Student: The target is the Ssb-like OB fold domain-containing single-stranded DNA binding protein from Nitrososphaerota, or possibly one domain of it: MFNRIKLSEAEIPISQVQNQRNKINTRGTLKSKGEVRNVNMRAGGTIDVCDAVLSDDSGEIKLTLWGEDIAKVKEGDTIVIKNGYTNSFKGEVSLTKGKFGEMTVNP

The starting antibody Fv, with VH and VL each numbered sequentially, is: VH: EVQLQQSGPELVKPGASVKMSCKASGYLFPYYSIHWNKQSHGKSLEWIGYIFVALEIEGYNHKFKGKATLTVDKSSSTAYMDVRTLTSEDSAVYYCGRSNSDALDYWGQGTTLTVSS VL: DVLMTQTPLSLPVSLGDQASISCRSSQTLVDSKGNNQLEWYLQKPGQSPKLLIYKASNRASGVPDRFSGSGSGTDFTLKISRVEAEDLGVYYCFQVLKRPGTFGGGTKLEIK

A model of the two together, with the target as the first chain:
Amino acid sequence: MFNRIKLSEAEIPISQVQNQRNKINTRGTLKSKGEVRNVNMRAGGTIDVCDAVLSDDSGEIKLTLWGEDIAKVKEGDTIVIKNGYTNSFKGEVSLTKGKFGEMTVNP
Amino acid sequence: EVQLQQSGPELVKPGASVKMSCKASGYLFPYYSIHWNKQSHGKSLEWIGYIFVALEIEGYNHKFKGKATLTVDKSSSTAYMDVRTLTSEDSAVYYCGRSNSDALDYWGQGTTLTVSS
Amino acid sequence: DVLMTQTPLSLPVSLGDQASISCRSSQTLVDSKGNNQLEWYLQKPGQSPKLLIYKASNRASGVPDRFSGSGSGTDFTLKISRVEAEDLGVYYCFQVLKRPGTFGGGTKLEIK
């Protein structure tokens, strides 16, 4: 008897991340790390955000880093995302760890 | 164009729960908060709470703690509010609003909830 | 909770009149950067609220210049220099600098 839940947890190449909205498992190399910006959440205070580029042999995707995760990574690191999500706006797709996801650096 | 499209009117019995939606379009949904407000017929607005979408950080007016639950589905750019243990006092129009750094700059059209026995 | 008191509750006017609406908060609305974190919204009959003024005195995009906000600390005023028919409805002040967010009771701008 096969458990179909295990298939949804398998890592996918970065080129395929744009085709999936949630439960994203992937890995890559942090190719670049952009400027840190401060976001005012008003009722929730402020938090930092930084857009980075995550790549593998299949392609690249924007990786959005929030809060304490920003300092955990540098260019050249291997980044593993479990249970991430994507969002798109005007054709640009961004991967994020999310509240329930995990990020592992240089496992 | 920024739009917040709320779900249609609800007619429910006391004691039930209702989950209403607020679908966002025209902007990067994770970068903003969604606030929810209640307006009973002929009365002022009451702030229920907020959710900052990217991190799903939520905060509530103490008057609505345990009554309302705010969630999001980032993959569908939709915010939700669940209102439980309904009474006639929960009959109102409920609004979602997008908060930028300064204000609630866009509002949904409202969802009318009628709780009737 | 920050109590927001609006006066008057009802403001009958003739078209073309100047209108003035007061909002007083029970605590200061000045943030750590010195900004007055007070917003004004207009709810026209049958419509959702619409942002008019943020940070006490800044007009939102598309808001006519006959609307002006002023005040600081705990005392705030919204003025309409020449009331037009499209300005009729209920005006609310709002703060969320100090949780919970709180609205004023509203001021109904209506024709005499």
């Amino acid at each position: 008897m096969f458990n179909r839940i295990k298939l949804s947890e398998a890592e996918i190449p970065i080129s395929q991340v744009q085709n999936q909205r949630n439960k994203i498992n992937t890995r890559g190399t942090l190719k670049s790390k952009g400027e840190v910006r401060n976001v005012n959440m008003r009722a929730g205070g402020t938090i930092d955000v930084c857009d980075a580029v995550l790549s593998d042999d299949s392609g690249e995707i924007k990786l959005t880093l929030w809060g304490e995760d920003i300092a955990k990574v540098k260019e050249g690191d291997t980044i593993v995302i479990k249970n991430g999500y994507t969002n798109s706006f005007k054709g640009e797709v961004s991967l994020t760890k999310g509240k329930f996801g995990e990020m592992t650096v240089n496992p | 164009e920024v739009q917040l499209q709320q779900s249609g009117p609800e007619l429910v019995k006391p004691g039930a729960s209702v989950k209403m939606s607020c679908k966002a379009s025209g902007y990067l949904f994770p970068y903003y908060s969604i606030h929810w407000n209640k307006q009973s017929h002929g009365k002022s607005l009451e702030w229920i709470g907020y959710i900052f979408v990217a991190l799903e950080i939520e905060g509530y007016n103490h008057k609505f703690k345990g009554k309302a639950t705010l969630t999001v589905d980032k993959s569908s750019s939709t915010a939700y509010m669940d209102v439980r243990t309904l009474t006639s006092e929960d009959s109102a129009v409920y609004y979602c609003g997008r908060s930028n750094s300064d204000a609630l700059d866009y509002w949904g059209q409202g969802t009318t909830l009628t709780v009737s026995s | 909770d920050v109590l927001m008191t609006q006066t008057p509750l009802s403001l009958p006017v003739s078209l073309g009149d100047q209108a003035s609406i007061s909002c007083r908060s029970s605590q200061t609305l000045v943030d750590s950067k010195g900004n007055n974190q007070l917003e004004w919204y207009l709810q026209k009959p049958g419509q959702s609220p619409k942002l008019l003024i943020y940070k006490a005195s800044n007009r939102a995009s598309g808001v006519p210049d006959r609307f002006s906000g002023s005040g600081s600390g705990t005392d705030f005023t919204l003025k309409i220099s020449r009331v037009e028919a499209e300005d009729l409805g209920v005006y609310y002040c709002f703060q969320v600098l100090k949780r919970p967010g709180t609205f004023g009771g509203g001021t109904k701008l209506e024709i005499k």

Tutor: All structures and outcomes here are computed predictions, with no binding measurements behind them.

Student: The first step is VH L28Y in CDR-H1, where the leucine rests against the target's Phe89. True or false: compared with the starting design, this mutation changes predicted binding very little.

Tutor: True, so the starting design remains the incumbent, the best so far. The tyrosine keeps the contact with Phe89 and also reaches the target's Asn87 and Ser94. Covering more surface here is apparently not enough to help.

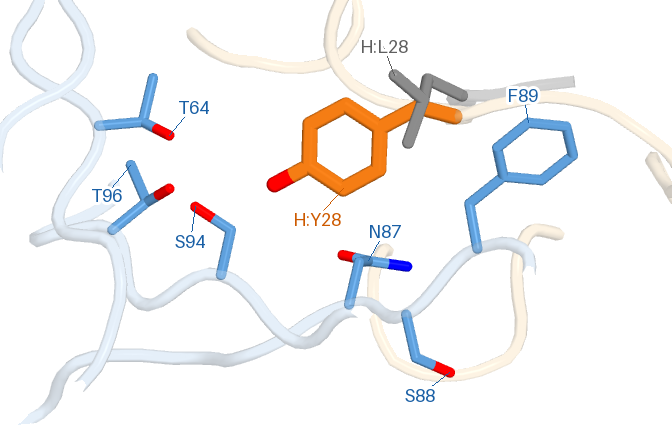
VH L28Y beside target Asn87, Phe89 and Ser94, with the old side chain in gray, the new one in orange and target residues in blue. Only one of the repeated predictions is pictured each time, with dashes for its possible hydrogen bonds; only those that persist from model to model count as bonds in the text.

Student: Should I prioritize VH L28V with VH S33L when choosing which binders to make? Leu28 lies against target Phe89, and Ser33, also in CDR-H1, just grazes target Met41.

Tutor: No, deprioritize the pair; predicted binding falls. The variant has no reliable placement on the target, so its contacts cannot explain the loss, and neither mutation can be singled out.

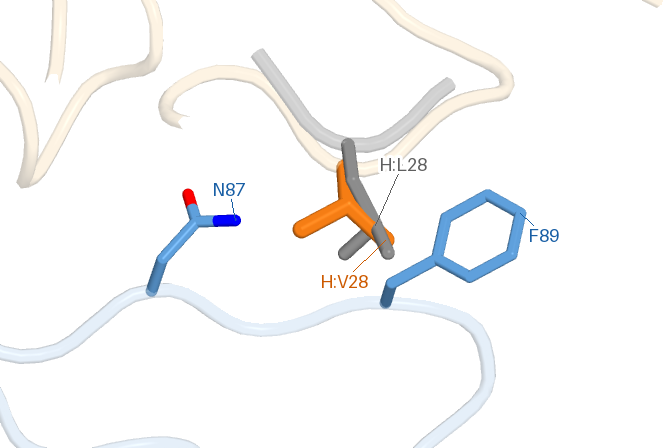
VH L28V, shown with target Asn87 and Phe89.

Student: VH Leu104, in CDR-H3, only brushes the target's Arg42. Is it correct to say that the L104M variant outperforms the incumbent?

Tutor: Incorrect; predicted performance is on par, and leucine stays. Methionine makes the same marginal contact with Arg42, so exchanging these similarly sized hydrophobic residues probably alters little that the target meets.

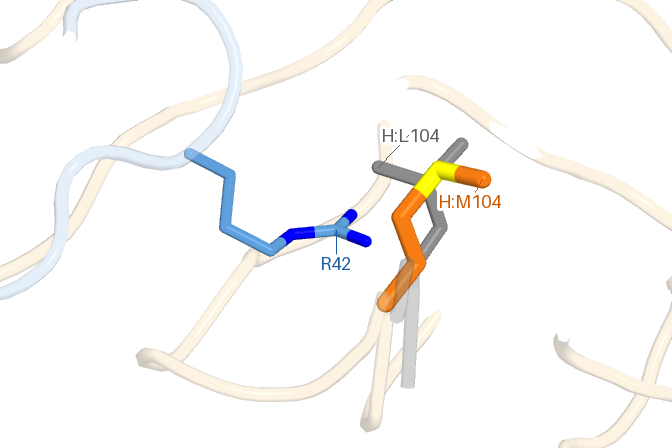
VH L104M, shown with target Arg42.

Student: VH Gly26, in CDR-H1, has only a glancing contact with target Phe89. True or false: compared with the incumbent, G26N changes predicted binding very little.

Tutor: True, and glycine is kept. Asparagine hardly reaches Phe89 either, which suggests a position on the rim, with room for this side chain but little for it to do.

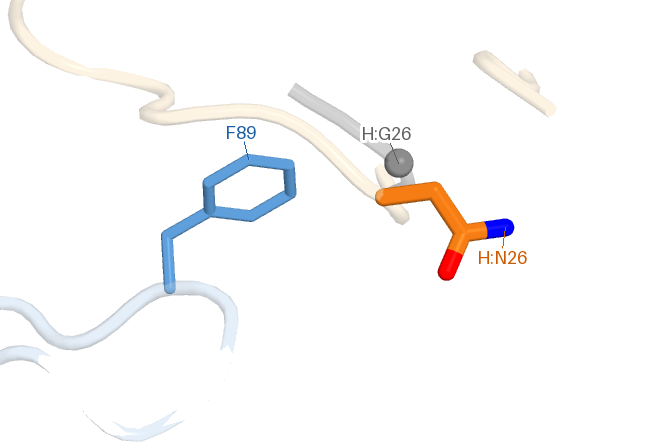
VH G26N, shown with target Phe89.

Student: VH Phe52, in CDR-H2, sits against the target's Val39, Met41, Ile47 and Trp66. Should I prioritize F52E?

Tutor: No, deprioritize it; binding is expected to fall. The modelled complex is too uncertain to give new contacts. The original partners form a hydrophobic patch, though, so the likely cost is losing a ring that covers it and introducing a charge that prefers water.

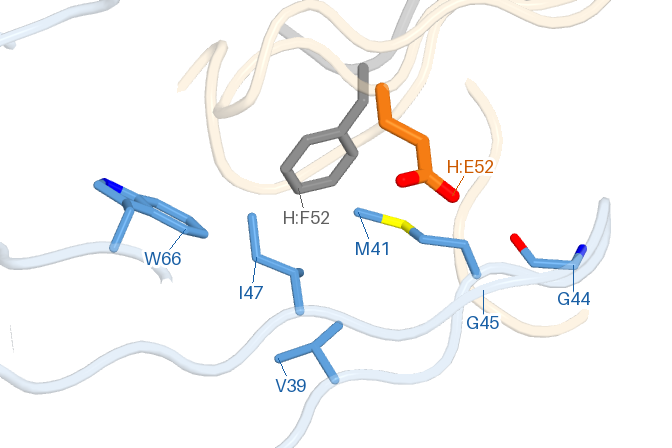
VH F52E, shown with target Val39, Met41, Ile47 and Trp66.

Student: The next step combines VH P30F and VL V96Y. The CDR-H1 proline leans on target Asn87, while the CDR-L3 valine skims target Arg42 and Ala43. Is it correct to say that this variant outperforms the incumbent?

Tutor: Incorrect; it is predicted to underperform, and both mutations are dropped. No dependable binding arrangement emerges. The larger rings might crowd the interface, or losing proline might loosen the loop, but there are no trustworthy contacts to test either idea.

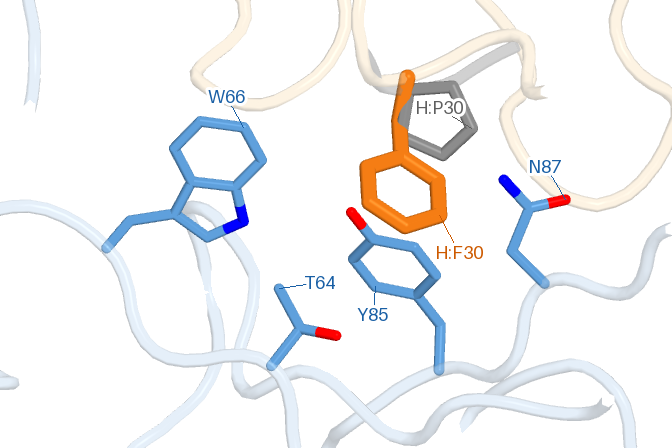
VH P30F, shown with target Thr64, Trp66, Tyr85 and Asn87.

Student: VH Glu56, in CDR-H2, lies along the target's Lys99. True or false: compared with the incumbent, E56D changes predicted binding very little.

Tutor: False; predicted binding improves, and this variant becomes the incumbent. Aspartate makes only faint contact with target Lys99 and Phe100, so the contacts do not explain the gain. Perhaps the same negative charge on a shorter, less flexible side chain fits better beside this lysine-bearing loop.

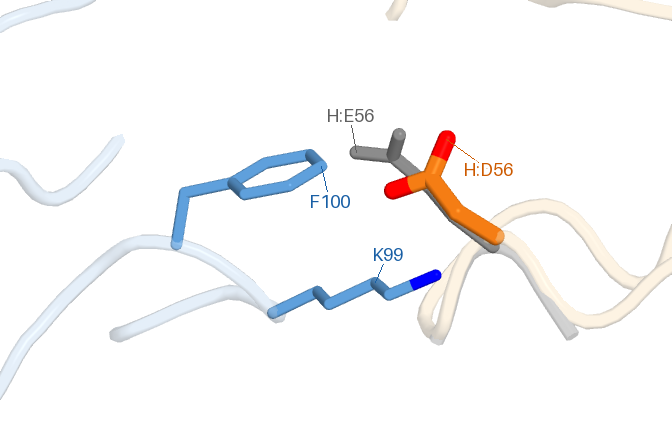
VH E56D, shown with target Lys99 and Phe100.

Student: With VH Asp56 in place, VH Leu28 still rests on target Phe89. Should I prioritize L28N?

Tutor: Yes, prioritize it; predicted binding rises sharply, and L28N joins the incumbent. Asparagine stays against Phe89 and adds a hydrogen bond to target Asn87, although VH Leu55 loses touch with target Ile47. Tyrosine also reached Asn87, but without a hydrogen bond or a gain, so a well-placed polar group is the likely advantage.

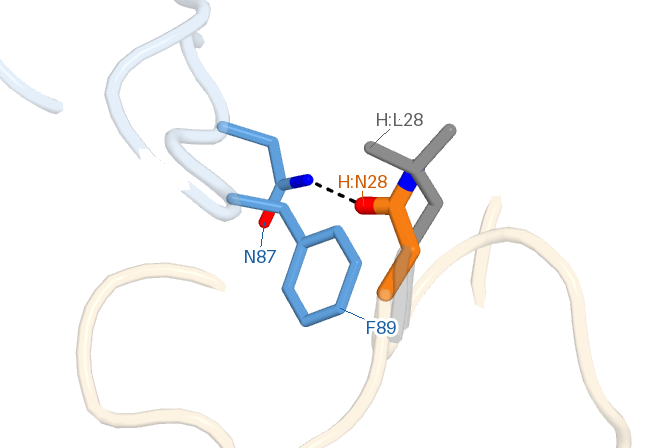
VH L28N, shown with target Asn87 and Phe89.

Student: Now VH Y31F and VH H35F come together in CDR-H1. Tyr31 hydrogen bonds to the target's Asp51 and Thr64 and lies against its Trp66, while His35 scarcely meets target Arg42 and Ala43. Is it correct to say that this variant outperforms the incumbent?

Tutor: Correct; it does so in the predictions, and both mutations are carried forward. Phe31 gives up the hydrogen bonds and nestles against target Val49 and Trp66, while Phe35 settles onto Arg42 and Ala43. Better packing plausibly outweighs the lost polar contacts, but the credit cannot be assigned to either mutation alone.

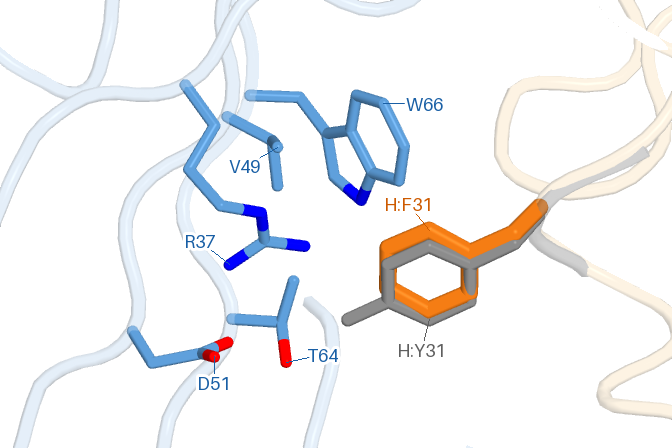
VH Y31F, shown with target Val49, Asp51, Thr64 and Trp66.

Student: Consider VH G26R with VH D56N. Gly26 still grazes target Phe89. In the current incumbent, Asp56 sits against target Lys99 and Phe100, and its backbone hydrogen bonds to Lys99. True or false: this pair changes predicted binding very little.

Tutor: False; predicted binding deteriorates, and the incumbent stands. Arg26 finds no consistent partner, while Asn56 still touches Lys99 but loses the hydrogen bond and the Phe100 contact. Removing the negative charge beside a lysine may be the cause, though the arginine could contribute too.

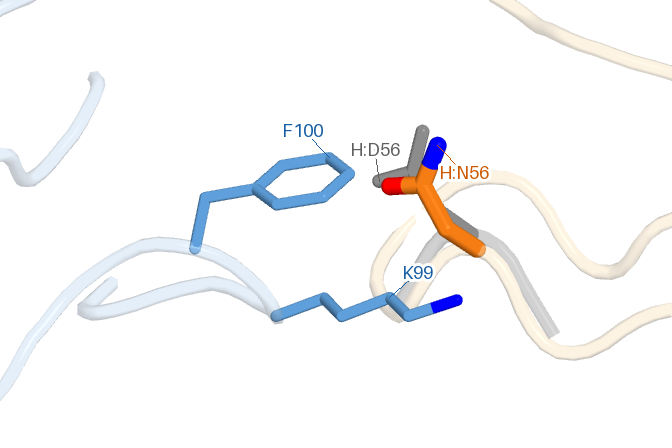
VH D56N, shown with target Lys99 and Phe100.

Student: VH Ser101, in CDR-H3, hydrogen bonds through its backbone to target Asn40. Should I prioritize S101N?

Tutor: There is no particular reason to; predicted binding is about the same, so serine stays. Asparagine keeps that bond, adds another to the backbone of Asn40 and rests against that residue. The added contacts bring no clear benefit, possibly because they only repay the cost of taking an amide out of water.

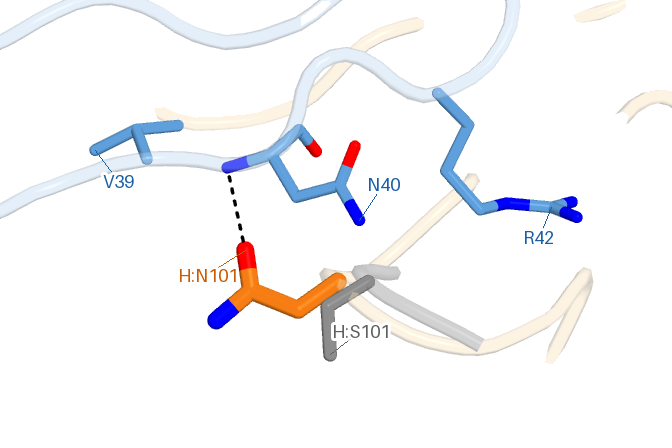
VH S101N, shown with target Val39, Asn40 and Arg42.

Student: This step pairs VH S33G with VH L104F. Ser33 now hydrogen bonds to the backbone of target Met41, and Leu104 still only brushes target Arg42. Is it correct to say that this variant outperforms the incumbent?

Tutor: Incorrect; it is predicted to underperform by a wide margin and is set aside. Gly33 has no stable contact with the target. Phe104 presses against Arg42, while VH Phe35 loses its own contact there. VH Ser101 trades its hydrogen bond to target Asn40 for simple packing, and VH Leu55 regains target Ile47. The missing serine hydroxyl, a new ring disturbing the fit around Arg42, or both could be responsible.

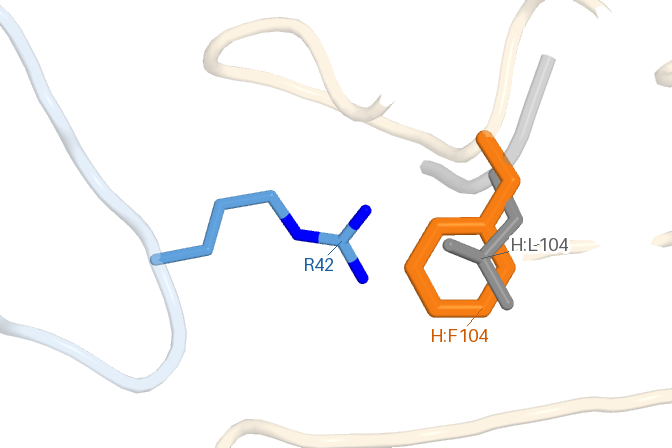
VH L104F, shown with target Arg42.

Student: VH D56G removes the side chain that lies against target Lys99 and Phe100, at a residue whose backbone bonds to Lys99. True or false: compared with the incumbent, it changes predicted binding very little.

Tutor: False; predicted binding deteriorates greatly, so aspartate stays. Glycine preserves the backbone hydrogen bond but loses the packing against both residues. Since this mutation comes alone, it suggests that the side chain matters, through its fit, its charge or the restraint it puts on the loop.

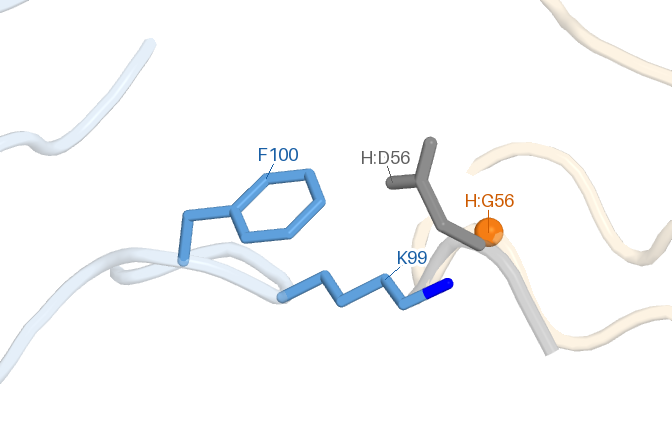
VH D56G, shown with target Lys99 and Phe100.

Student: Should I prioritize VH D56E with VH S101E? Asp56 has those same contacts with target Lys99 and Phe100, and Ser101 has its backbone bond to target Asn40.

Tutor: No, deprioritize the pair; predicted binding falls steeply. Glu56 touches only Lys99, Glu101 rests on Asn40, and neither keeps its backbone hydrogen bond. VH Ala54 also loses a backbone bond to target Tyr85. In exchange, VH Leu55 meets target Ile47 and the backbone of VH Asp102 bonds to target Arg42. The result fits the earlier preference for the shorter acid at position 56, but Glu101 may share the blame.

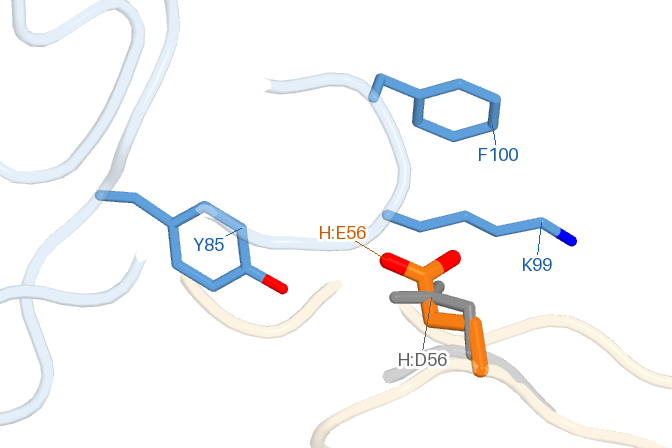
VH D56E, shown with target Tyr85, Lys99 and Phe100.

Student: VH Phe31 sits against the target's Val49 and Trp66. Is it correct to say that the F31L variant outperforms the incumbent?

Tutor: Incorrect; its predicted binding is much weaker, and phenylalanine is kept. Leucine retains Trp66 but no longer reaches Val49. Elsewhere, VH Phe35 loses target Ala43 and VH Asp56 loses target Phe100. Being hydrophobic seems insufficient here: the longer, flat ring probably spans the patch and helps seat the rest of the interface.

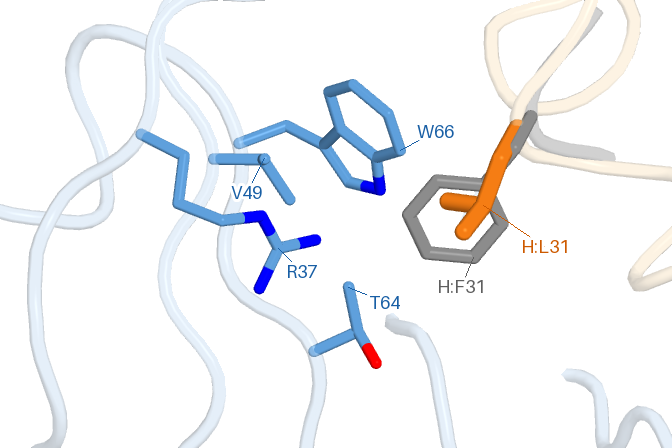
VH F31L, shown with target Val49 and Trp66.

Student: Which design comes out best overall?

Tutor: The one carrying VH L28N, Y31F, H35F and E56D, with VL unchanged. It is predicted to bind far better than the starting design, and its interface is modelled with confidence: VH: EVQLQQSGPELVKPGASVKMSCKASGYNFPFYSIFWNKQSHGKSLEWIGYIFVALDIEGYNHKFKGKATLTVDKSSSTAYMDVRTLTSEDSAVYYCGRSNSDALDYWGQGTTLTVSS VL: DVLMTQTPLSLPVSLGDQASISCRSSQTLVDSKGNNQLEWYLQKPGQSPKLLIYKASNRASGVPDRFSGSGSGTDFTLKISRVEAEDLGVYYCFQVLKRPGTFGGGTKLEIK

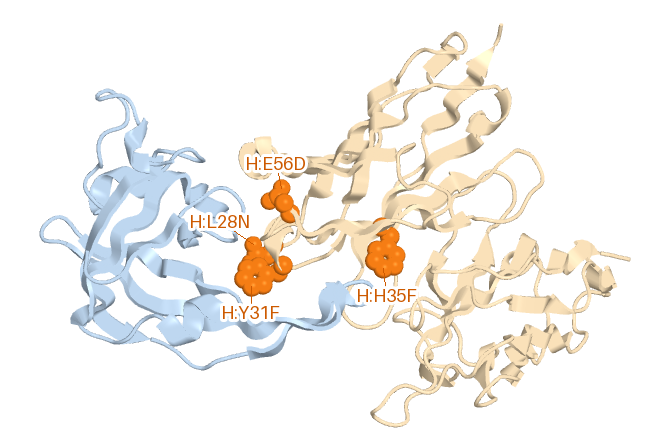
The whole final complex, with the target in pale blue, the binder in pale orange and the side chains that differ from the start as orange spheres.

Student: What does this target want from a binder?

Tutor: The predictions favor aromatic cover for its hydrophobic strands, with VH Phe31 on target Val49 and Trp66, and VH Phe52 on target Val39, Met41 and Trp66. Around that patch they favor short polar side chains: asparagine at VH 28, bonding to target Asn87 while touching Phe89, and aspartate at VH 56, beside target Lys99 and Phe100.

The favored design also surrounds the target's stretch from Asn40 to Ala43. VH Ser33 bonds to the Met41 backbone, VH Ser99 bonds to Arg42, and VL Glu39 forms a salt bridge with that arginine, while VH Phe35 lies against Arg42 and Ala43. None of these binder residues is varied alone, so their individual worth is less certain.

The predictions argue against glutamate at VH 52, leucine at VH 31, and glycine or the longer acid at VH 56. From paired mutations only, they also caution against neutralizing VH Asp56, replacing VH Ser33, or putting large rings at VH 30, VH 104 or VL 96. Extra contacts alone, as with tyrosine at VH 28 or asparagine at VH 101, bring no expected gain.